Antibody Fv variants against the RNA polymerase alpha chain C-terminal domain

The target was the C-terminal domain of the RNA polymerase alpha chain from Bacteroidota.

Target sequence: MKTEESNSPFGKLGNPARRALANAGITSLLELSKLTEKEFLHFHGVGKSSVPIVKEKMKEKGLGFRE

Starting Fv, numbered sequentially along each chain: VH: EVQLVESGGGLVKPGGSLRLSCAASGFTFSNSRMHWVRQTPEKRLEWVATIFNDLPLTYFPDSVKGRFTISRDNAKNSLYLQMNSLRAEDTAVYYCARLFAQIDPPSDRYIDVWGQGTTVTVSS VL: DIVMTQTPLSLSVTPGQPASISCKSSQRLVDEDGTTYLNWYLQKPGQSPQLLIYYVSNRASGVPDRFSGSGSGTDFTLKISRVEAEDVGVYYCMQDVHLLYTFGGGTKVEIK

Computed backbone of the complex, before any changes:
């Protein structure tokens, strides 16, 4: 599973965070950007370390968490 | 076989309340984003509620926000819609629906399974 | 909200003839990777909606190849190359590019 993490739109998330997003059906940065940072952190398996990882990927695409 | 079965529909007066249930089987319910979608007498389809597999994330369109509440009991594989302050325009067949989501690339997501529907009629 | 406009509202088709249904969205339905979130559903008489096409052009399991989807940007089309009696019902386009879904108004297909 580790090599597939580098191909993810979400960057190098740990497996718990990656599984949480997949189980939630969040498959794109565009959909993730419709959540607030607080909402993202509510997913079981998503920790504070996941935030800068996905923020960097969103910024590369001109996206960010909903305020 | 994936199966969703709604219940709890009926006739209710404006201003009343009704609770719908959806029994799920044939998949891991606790891992799935779930929805309620209604079909009006004019045959228009309208999304009315979403609940993620993890609480407290729920979402509603403005037309029902503040009046409807969605909840789930993962131990019972059940989804619920609490409808309060009902109006004539809430008259519809209510479907529960599953979002299919695939973990491995290419990541797919779409609503793939709908229940049979339960009819809510709001009339004087 | 993303407004989905379907045309025509109804079609009356001679068996064996083609049918075409248009769906236009008020915004692009594409994500950062180019995936386009436009789906088609069929509701046969007395049944719940069923998935026909996902991501513009992918047929769901068991859907005959006489159904095809196409389009890009904001303009999408469902085609039935040879309409059969079992194809009657209401066809809906639907977008799920993000959390707040919307559906087209539906197109009723009948045999004449």
């Amino acid at each position: 599973m580790k090599t597939e993490e580098s191909n993810s739109p979400f960057g190098k998330l740990g497996n718990p965070a990656r599984r949480a997003l997949a189980n939630a059906g969040i498959t794109s940065l565009l959909e993730l950007s419709k959540l607030t940072e607080k909402e993202f952190l509510h997913f079981h398996g998503v920790g504070k370390s996941s935030v800068p990882i996905v923020k960097e990927k969103m910024k590369e695409k001109g996206l960010g968490f909903r305020e | 076989e994936v199966q969703l079965v709604e219940s709890g529909g009926g006739l209710v007066k404006p201003g009343g309340s009704l609770r719908l249930s959806c029994a799920a089987s044939g998949f891991t319910f606790s891992n799935s984003r779930m929805h309620w979608v209604r079909q009006t007498p004019e045959k228009r389809l309208e999304w009315v509620a979403t609940i993620f597999n993890d609480l407290p994330l729920t979402y509603f369109p403005d037309s029902v926000k503040g009046r409807f509440t969605i909840s789930r009991d993962n131990a019972k594989n059940s989804l619920y819609l609490q409808m309060n302050s009902l109006r004539a325009e809430d008259t519809a067949v209510y479907y529960c629906a599953r979002l299919f989501a695939q973990i491995d690339p290419p990541s797919d997501r779409y609503i793939d399974v709908w229940g049979q529907g339960t009819t809510v009629t709001v009339s004087s | 909200d993303i407004v989905m406009t379907q045309t025509p509202l109804s079609l009356s088709v001679t068996p064996g003839q083609p049918a075409s249904i248009s769906c236009k969205s008020s915004q692009r339905l594409v994500d950062e990777d180019g995936t386009t979130y436009l789906n088609w559903y069929l509701q046969k008489p007395g049944q719940s909606p069923q998935l026909l096409i996902y991501y513009v052009s992918n047929r769901a399991s068991g859907v005959p190849d006489r159904f095809s989807g196409s389009g890009s940007g904001t303009d999408f089309t469902l085609k039935i190359s040879r309409v059969e009696a079992e194809d009657v019902g209401v066809y809906y386009c639907m977008q799920d590019v993000h959390l707040l879904y919307t559906f087209g108004g539906g197109t009723k297909v009948e045999i004449k």

All structures and binding outcomes here were computed, and none was tested by experiment.

1. The first candidate carried heavy P105Y, at a CDR-H3 proline that only grazed target Glu4. Predicted binding was sharply reduced, and the starting design remained the incumbent. The variant could not be placed reliably on the target. Since the proline touched so little, its value may have lain in shaping the loop.

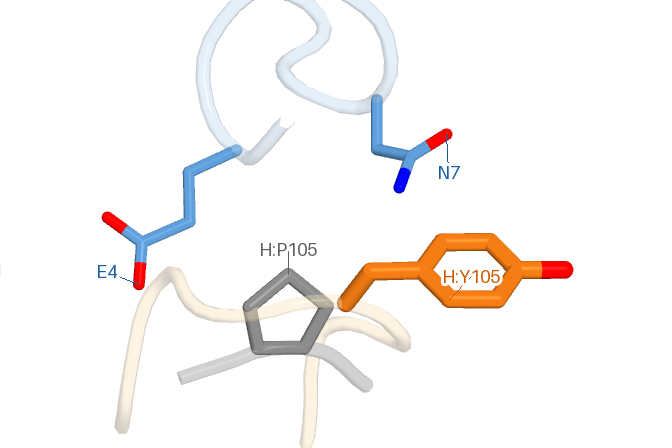
Heavy P105Y near target Glu4 and Asn7, with the old side chain gray, the new one orange and target residues blue. Here and below, any dashes link polar atoms that lie close in one sampled model; the description keeps to bonds found in a majority of the models.

2. Heavy R33K and F52R were tried together. Arg33 had hydrogen-bonded to the backbone of target Ala24 and Gly25 and formed a salt bridge with Glu31, while Phe52 lay against target Ala24, Ile26 and Phe43. The predicted effect was strongly negative, with no dependable pose. Lysine may have failed to reproduce arginine's hydrogen bonds, or the new charge at 52 may have suited the nonpolar patch poorly.

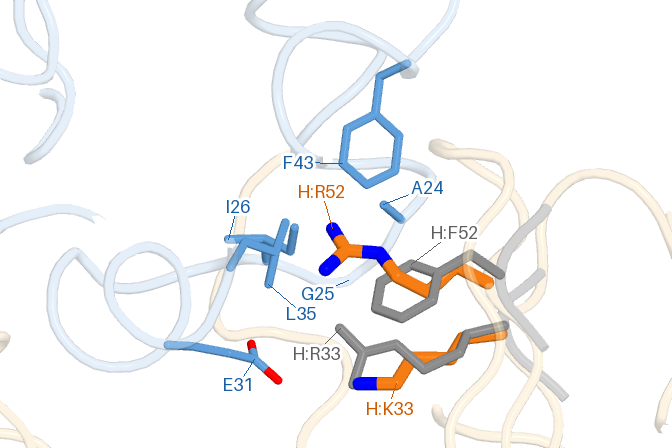
Heavy R33K and F52R overlaid on the incumbent's pose, with target Ala24, Gly25, Ile26, Glu31 and Phe43.

3. Heavy R109Y replaced a CDR-H3 arginine that hydrogen-bonded to target Thr27 and paired with Glu31. Predicted binding fell steeply, and no clear binding mode emerged. Tyrosine cannot form a salt bridge, so losing the charge was a likely cause.

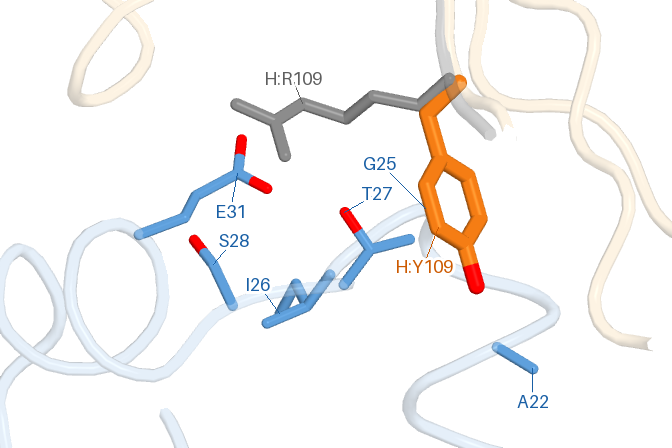
Heavy R109Y overlaid on the incumbent's pose, with target Gly25, Thr27 and Glu31.

4. Heavy N53H changed a CDR-H2 asparagine that rested on target Ala24. Predicted binding was essentially unchanged, and the mutation was not kept. Histidine also reached target Asn23 and Phe43, and a few contacts shifted elsewhere, but the wider footprint brought no evident benefit.

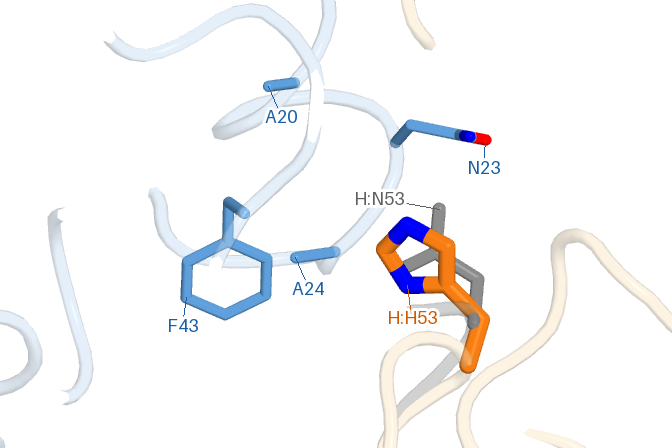
Heavy N53H beside target Asn23, Ala24 and Phe43.

5. Light H98D altered a CDR-L3 histidine that lay against target Lys34. Predicted binding was improved, and this candidate became the incumbent. Aspartate kept the contact and added a salt bridge to the lysine. That charge pairing was the probable reason, although CDR-H3 contacts also rearranged, with heavy Arg109 gaining a hydrogen bond to the backbone of target Gly25.

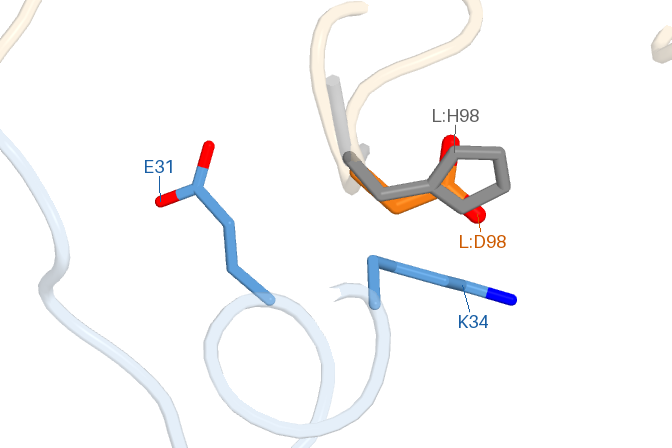
Light H98D with target Glu31 and Lys34.

6. This candidate combined heavy A101T with light E32L. Ala101 in CDR-H3 had brushed target Ala22, Asn23 and Gly25. Glu32 in CDR-L1 had touched target Ser28, Leu29 and Lys61 and hydrogen-bonded to the backbone of Leu29 and Leu30. Predicted binding was greatly reduced, and the pose became uncertain. Leucine cannot accept hydrogen bonds from amides at the start of a helix, a plausible cause, though the threonine may have contributed.

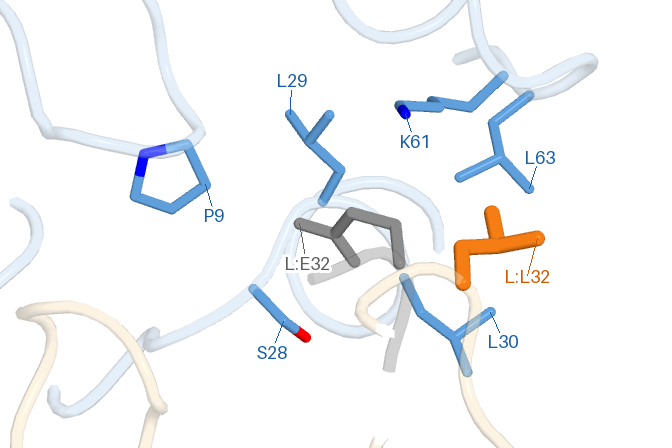
Light E32L among target Ser28, Leu29, Leu30 and Lys61.

7. Heavy P105G removed the proline ring, which in this incumbent rested against target Glu4. The mutation had a large negative predicted effect and gave no reliable complex. With both bulky tyrosine and flexible glycine faring badly, the loop probably depended on proline's backbone constraint.

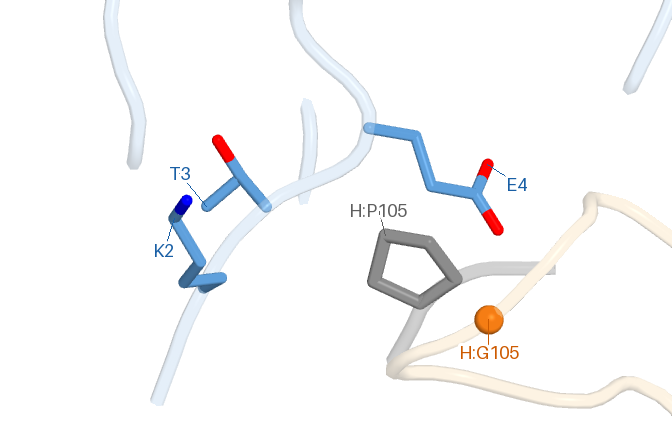
Heavy P105G near target Lys2, Thr3 and Glu4.

8. Heavy A101F put an aromatic ring where alanine had made glancing contact with target Ala22, Asn23 and Gly25. Predicted binding was reduced. Phenylalanine pressed more fully on those residues, but heavy Phe52 lost target Phe43, heavy Ile103 lost target Arg19, and heavy Arg109 lost its hydrogen bond to target Gly25. The added bulk may have nudged these neighbours away.

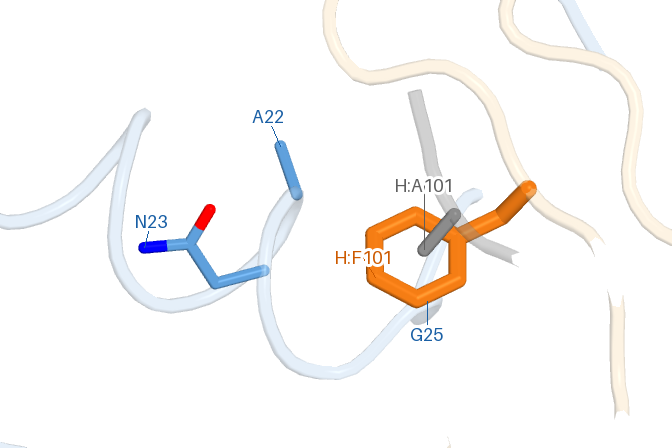
Heavy A101F facing target Ala22, Asn23 and Gly25.

9. Heavy R109V exchanged the arginine that bonded to target Gly25, Thr27 and Glu31 for a short, branched residue. The predicted effect was severely negative, leaving the Fv without a well-defined position. Valine, like tyrosine, lacks a positive charge, which again suggested that the pairing with target Glu31 mattered.

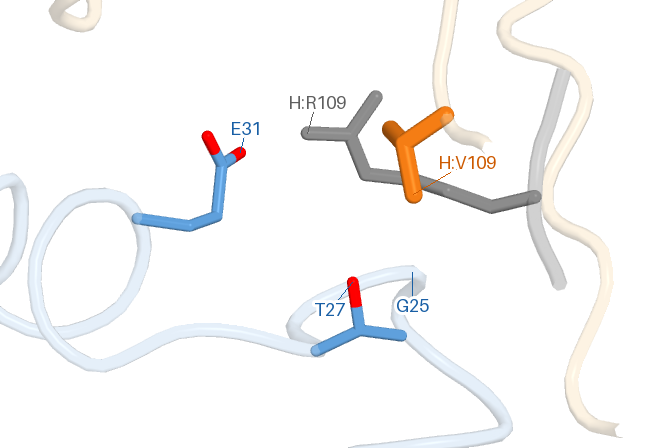
Heavy R109V with target Gly25, Thr27 and Glu31.

10. Heavy D54T came with heavy I111L. Asp54 in CDR-H2 had contacted target Phe43, whereas Ile111 in CDR-H3 had no consistent partner on the target. Predicted binding dropped far below the incumbent's, and no trustworthy pose was found. The contacts did not explain this; either mutation might have changed the shape of its loop.

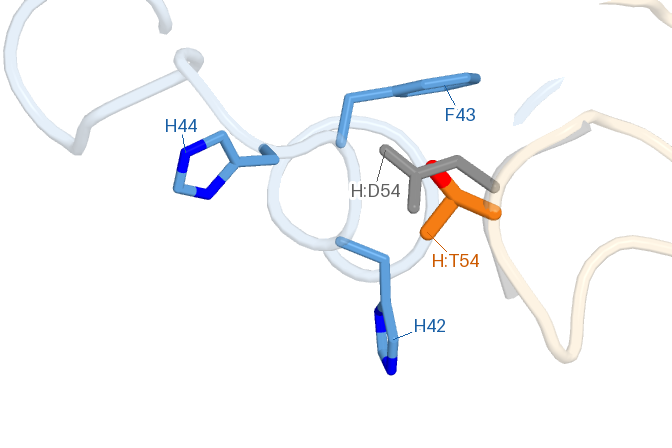
Heavy D54T beside target His42, Phe43 and His44.

11. Heavy F52I changed the CDR-H2 phenylalanine that sat on target Ala24, Ile26 and Phe43. The predicted effect was positive, and the mutation joined light H98D in the incumbent. Isoleucine touched only target Ala24, while heavy Arg33 settled against target Gly25 and the backbone of heavy Ile103 hydrogen-bonded to target Arg18. A smaller side chain that stayed hydrophobic may have let the surrounding loops seat better.

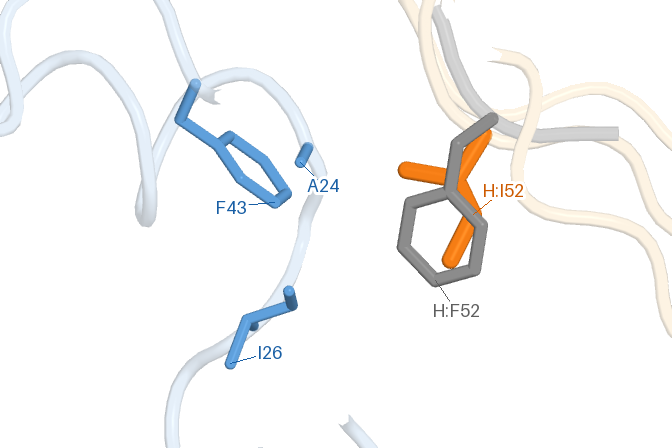
Heavy F52I with target Ala24, Ile26 and Phe43.

12. Heavy Y59P was paired with heavy D104R. Tyr59 in CDR-H2 had skimmed target Lys34 and Leu35, and Asp104 in CDR-H3 had formed a salt bridge with target Arg19. Predicted binding was much reduced, with no convincing placement. The charge reversal could have repelled the target arginine, and proline could have distorted the backbone, but the two effects were not separated.

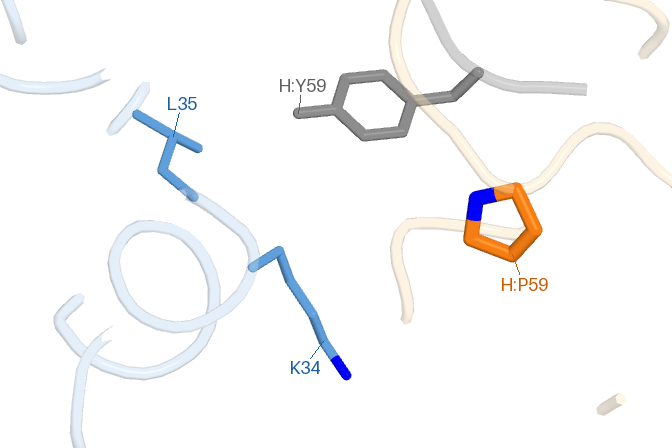
Heavy Y59P overlaid on the incumbent's pose, near target Lys34 and Leu35.

13. Heavy S107P replaced a CDR-H3 serine in marginal contact with target Ala22 and Thr27. This had a negative predicted effect. Proline lay against target Thr27, but the hydrogen bonds from heavy Ile103 to target Arg18 and from heavy Arg109 to target Gly25 disappeared. Stiffening the loop here probably moved the residues on either side.

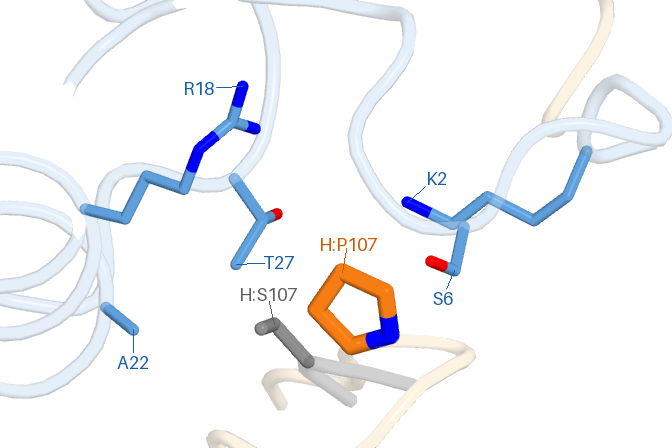
Heavy S107P with target Arg18, Ala22 and Thr27.

14. Heavy I103Y changed an isoleucine that touched target Arg19 and Asn23 and bonded through its backbone to Arg18. A large reduction in predicted binding followed. Tyrosine hydrogen-bonded to target Arg18 and contacted Arg19 and Ala22, but heavy Arg109 lost its packing against target Gly25 and Thr27, and light Tyr37 lost a hydrogen bond to that threonine. The larger ring seemed to fit at the expense of its neighbours.

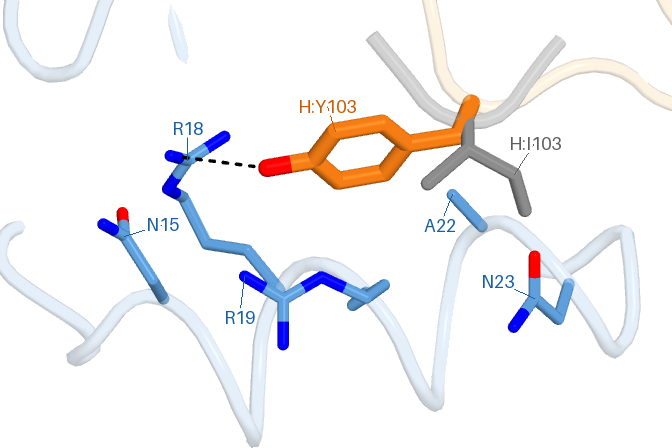
Heavy I103Y among target Arg18, Arg19, Ala22 and Asn23.

15. Heavy S32Y and D108I were made together. Ser32 in CDR-H1 had scarcely reached target Asn23, and Asp108 in CDR-H3 had no lasting target contact. Predicted binding improved, and both mutations entered the incumbent. Tyr32 only grazed target Asn23, as Ile108 did target Thr27. Nearby, heavy Asn31 gained a hydrogen bond to target Asn23 and heavy Leu99 met target Gly25, while heavy Ile103 gave up its hydrogen bond to target Arg18 and some packing. The benefit was probably indirect and could not be assigned to either mutation.

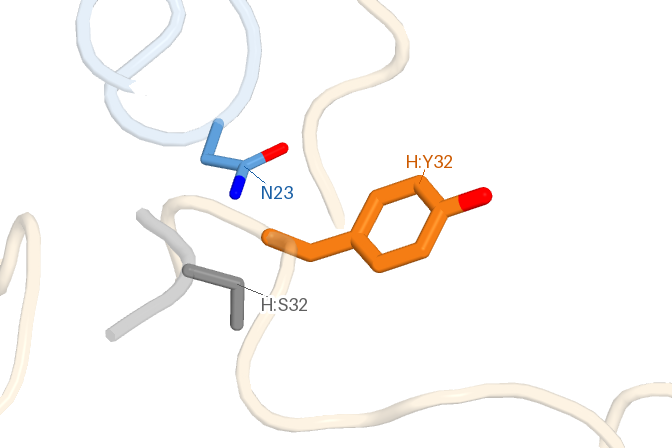
Heavy S32Y next to target Asn23.

16. Heavy N31S was combined with light D33Y. Asn31 had hydrogen-bonded to target Asn23, and Asp33 in CDR-L1 had made a salt bridge with target Lys61. The pair reduced predicted binding. Serine still touched target Asn23 but lacked the hydrogen bond, and tyrosine found no steady partner. Either missing polar interaction could have accounted for the decline.

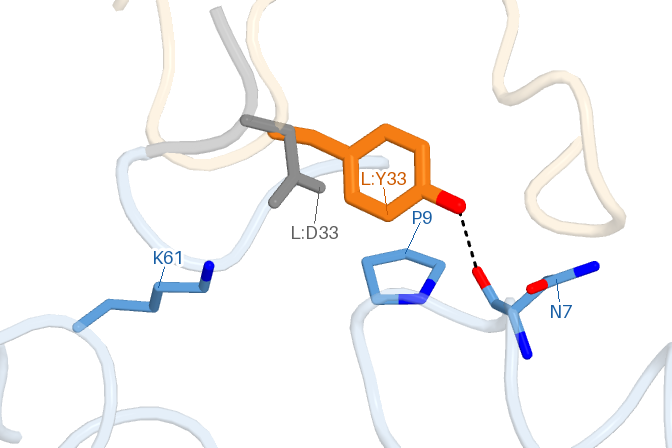
Light D33Y near target Asn7, Pro9 and Lys61.

17. Heavy I52V accompanied heavy R109N. In this incumbent, Ile52 lay on target Ala24 and Phe43, and Arg109 held target Thr27 by a hydrogen bond and Glu31 by a salt bridge. The predicted effect was strongly negative. Valine kept the same partners, and asparagine hydrogen-bonded to target Gly25, Thr27 and Glu31, but that glutamate lost its salt bridges to both heavy 109 and heavy Arg33. Neutral hydrogen bonds apparently could not replace the charge, though a cost from valine was not excluded.

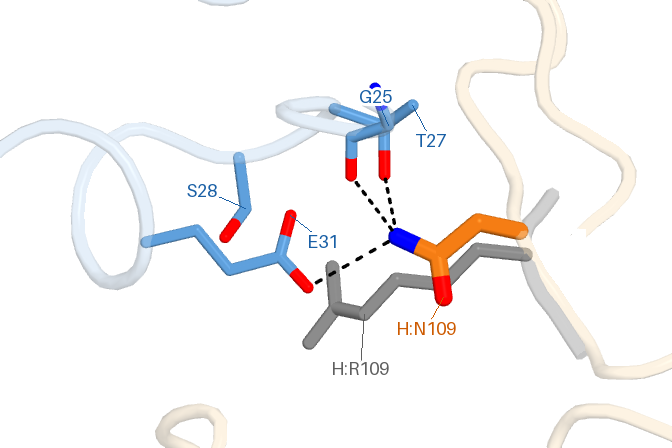
Heavy R109N with target Gly25, Thr27, Ser28 and Glu31.

18. Heavy R33S shortened the CDR-H1 arginine that bonded to the backbone of target Ala24 and Gly25 and paired with Glu31. Predicted binding was drastically reduced, and the complex had no settled pose. Like the earlier candidate containing lysine here, this was consistent with a need for arginine's long, multiply bonding side chain.

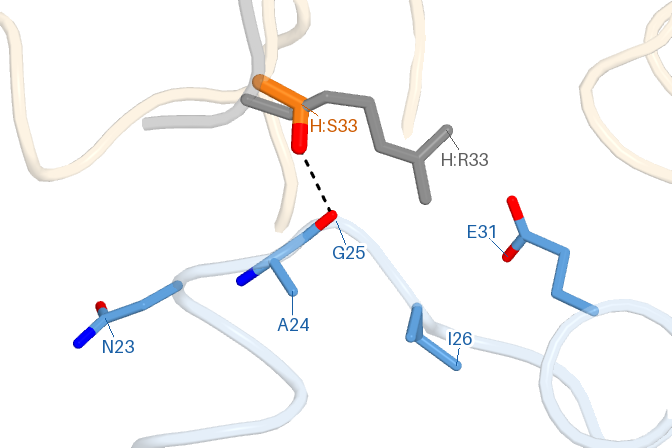
Heavy R33S facing target Ala24, Gly25 and Glu31.

The best design overall was candidate 15, which carried light H98D and heavy S32Y, F52I and D108I. Its predicted binding was greatly improved over the start, and its interface was modelled with moderate confidence.

Final Fv: VH: EVQLVESGGGLVKPGGSLRLSCAASGFTFSNYRMHWVRQTPEKRLEWVATIINDLPLTYFPDSVKGRFTISRDNAKNSLYLQMNSLRAEDTAVYYCARLFAQIDPPSIRYIDVWGQGTTVTVSS VL: DIVMTQTPLSLSVTPGQPASISCKSSQRLVDEDGTTYLNWYLQKPGQSPQLLIYYVSNRASGVPDRFSGSGSGTDFTLKISRVEAEDVGVYYCMQDVDLLYTFGGGTKVEIK

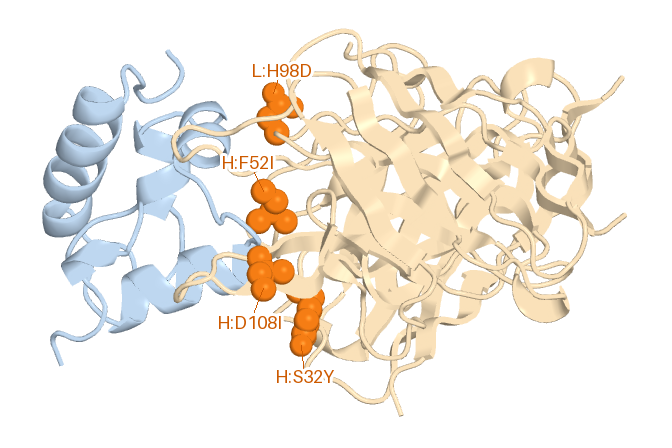
The final complex, with the target pale blue, the binder pale orange and side chains that differ from the start as orange spheres.

The predictions favored a binder that matched the target's charges around its Gly25 to Ser28 loop. They called for arginine at heavy 33 and 109, pairing with target Glu31 and hydrogen-bonding along that loop. On the light chain they favored acidic residues: Asp98 opposite target Lys34 and, on evidence from paired mutations only, Glu32 at the backbone of target Leu29 and Leu30 and Asp33 opposite target Lys61. Similarly indirect evidence supported heavy Asn31 at target Asn23 and heavy Asp104 near target Arg18 and Arg19.

For packing, the predictions preferred isoleucine to phenylalanine at heavy 52, over target Ala24 and Phe43. In CDR-H3 they favored compact Ala101, aliphatic Ile103 and rigid Pro105, while heavy Tyr32 and Ile108 were supported only as a pair. The changes they weighed against were replacing either key arginine, putting aromatic rings at heavy 101 or 103, removing the proline at heavy 105 and adding one at heavy 107.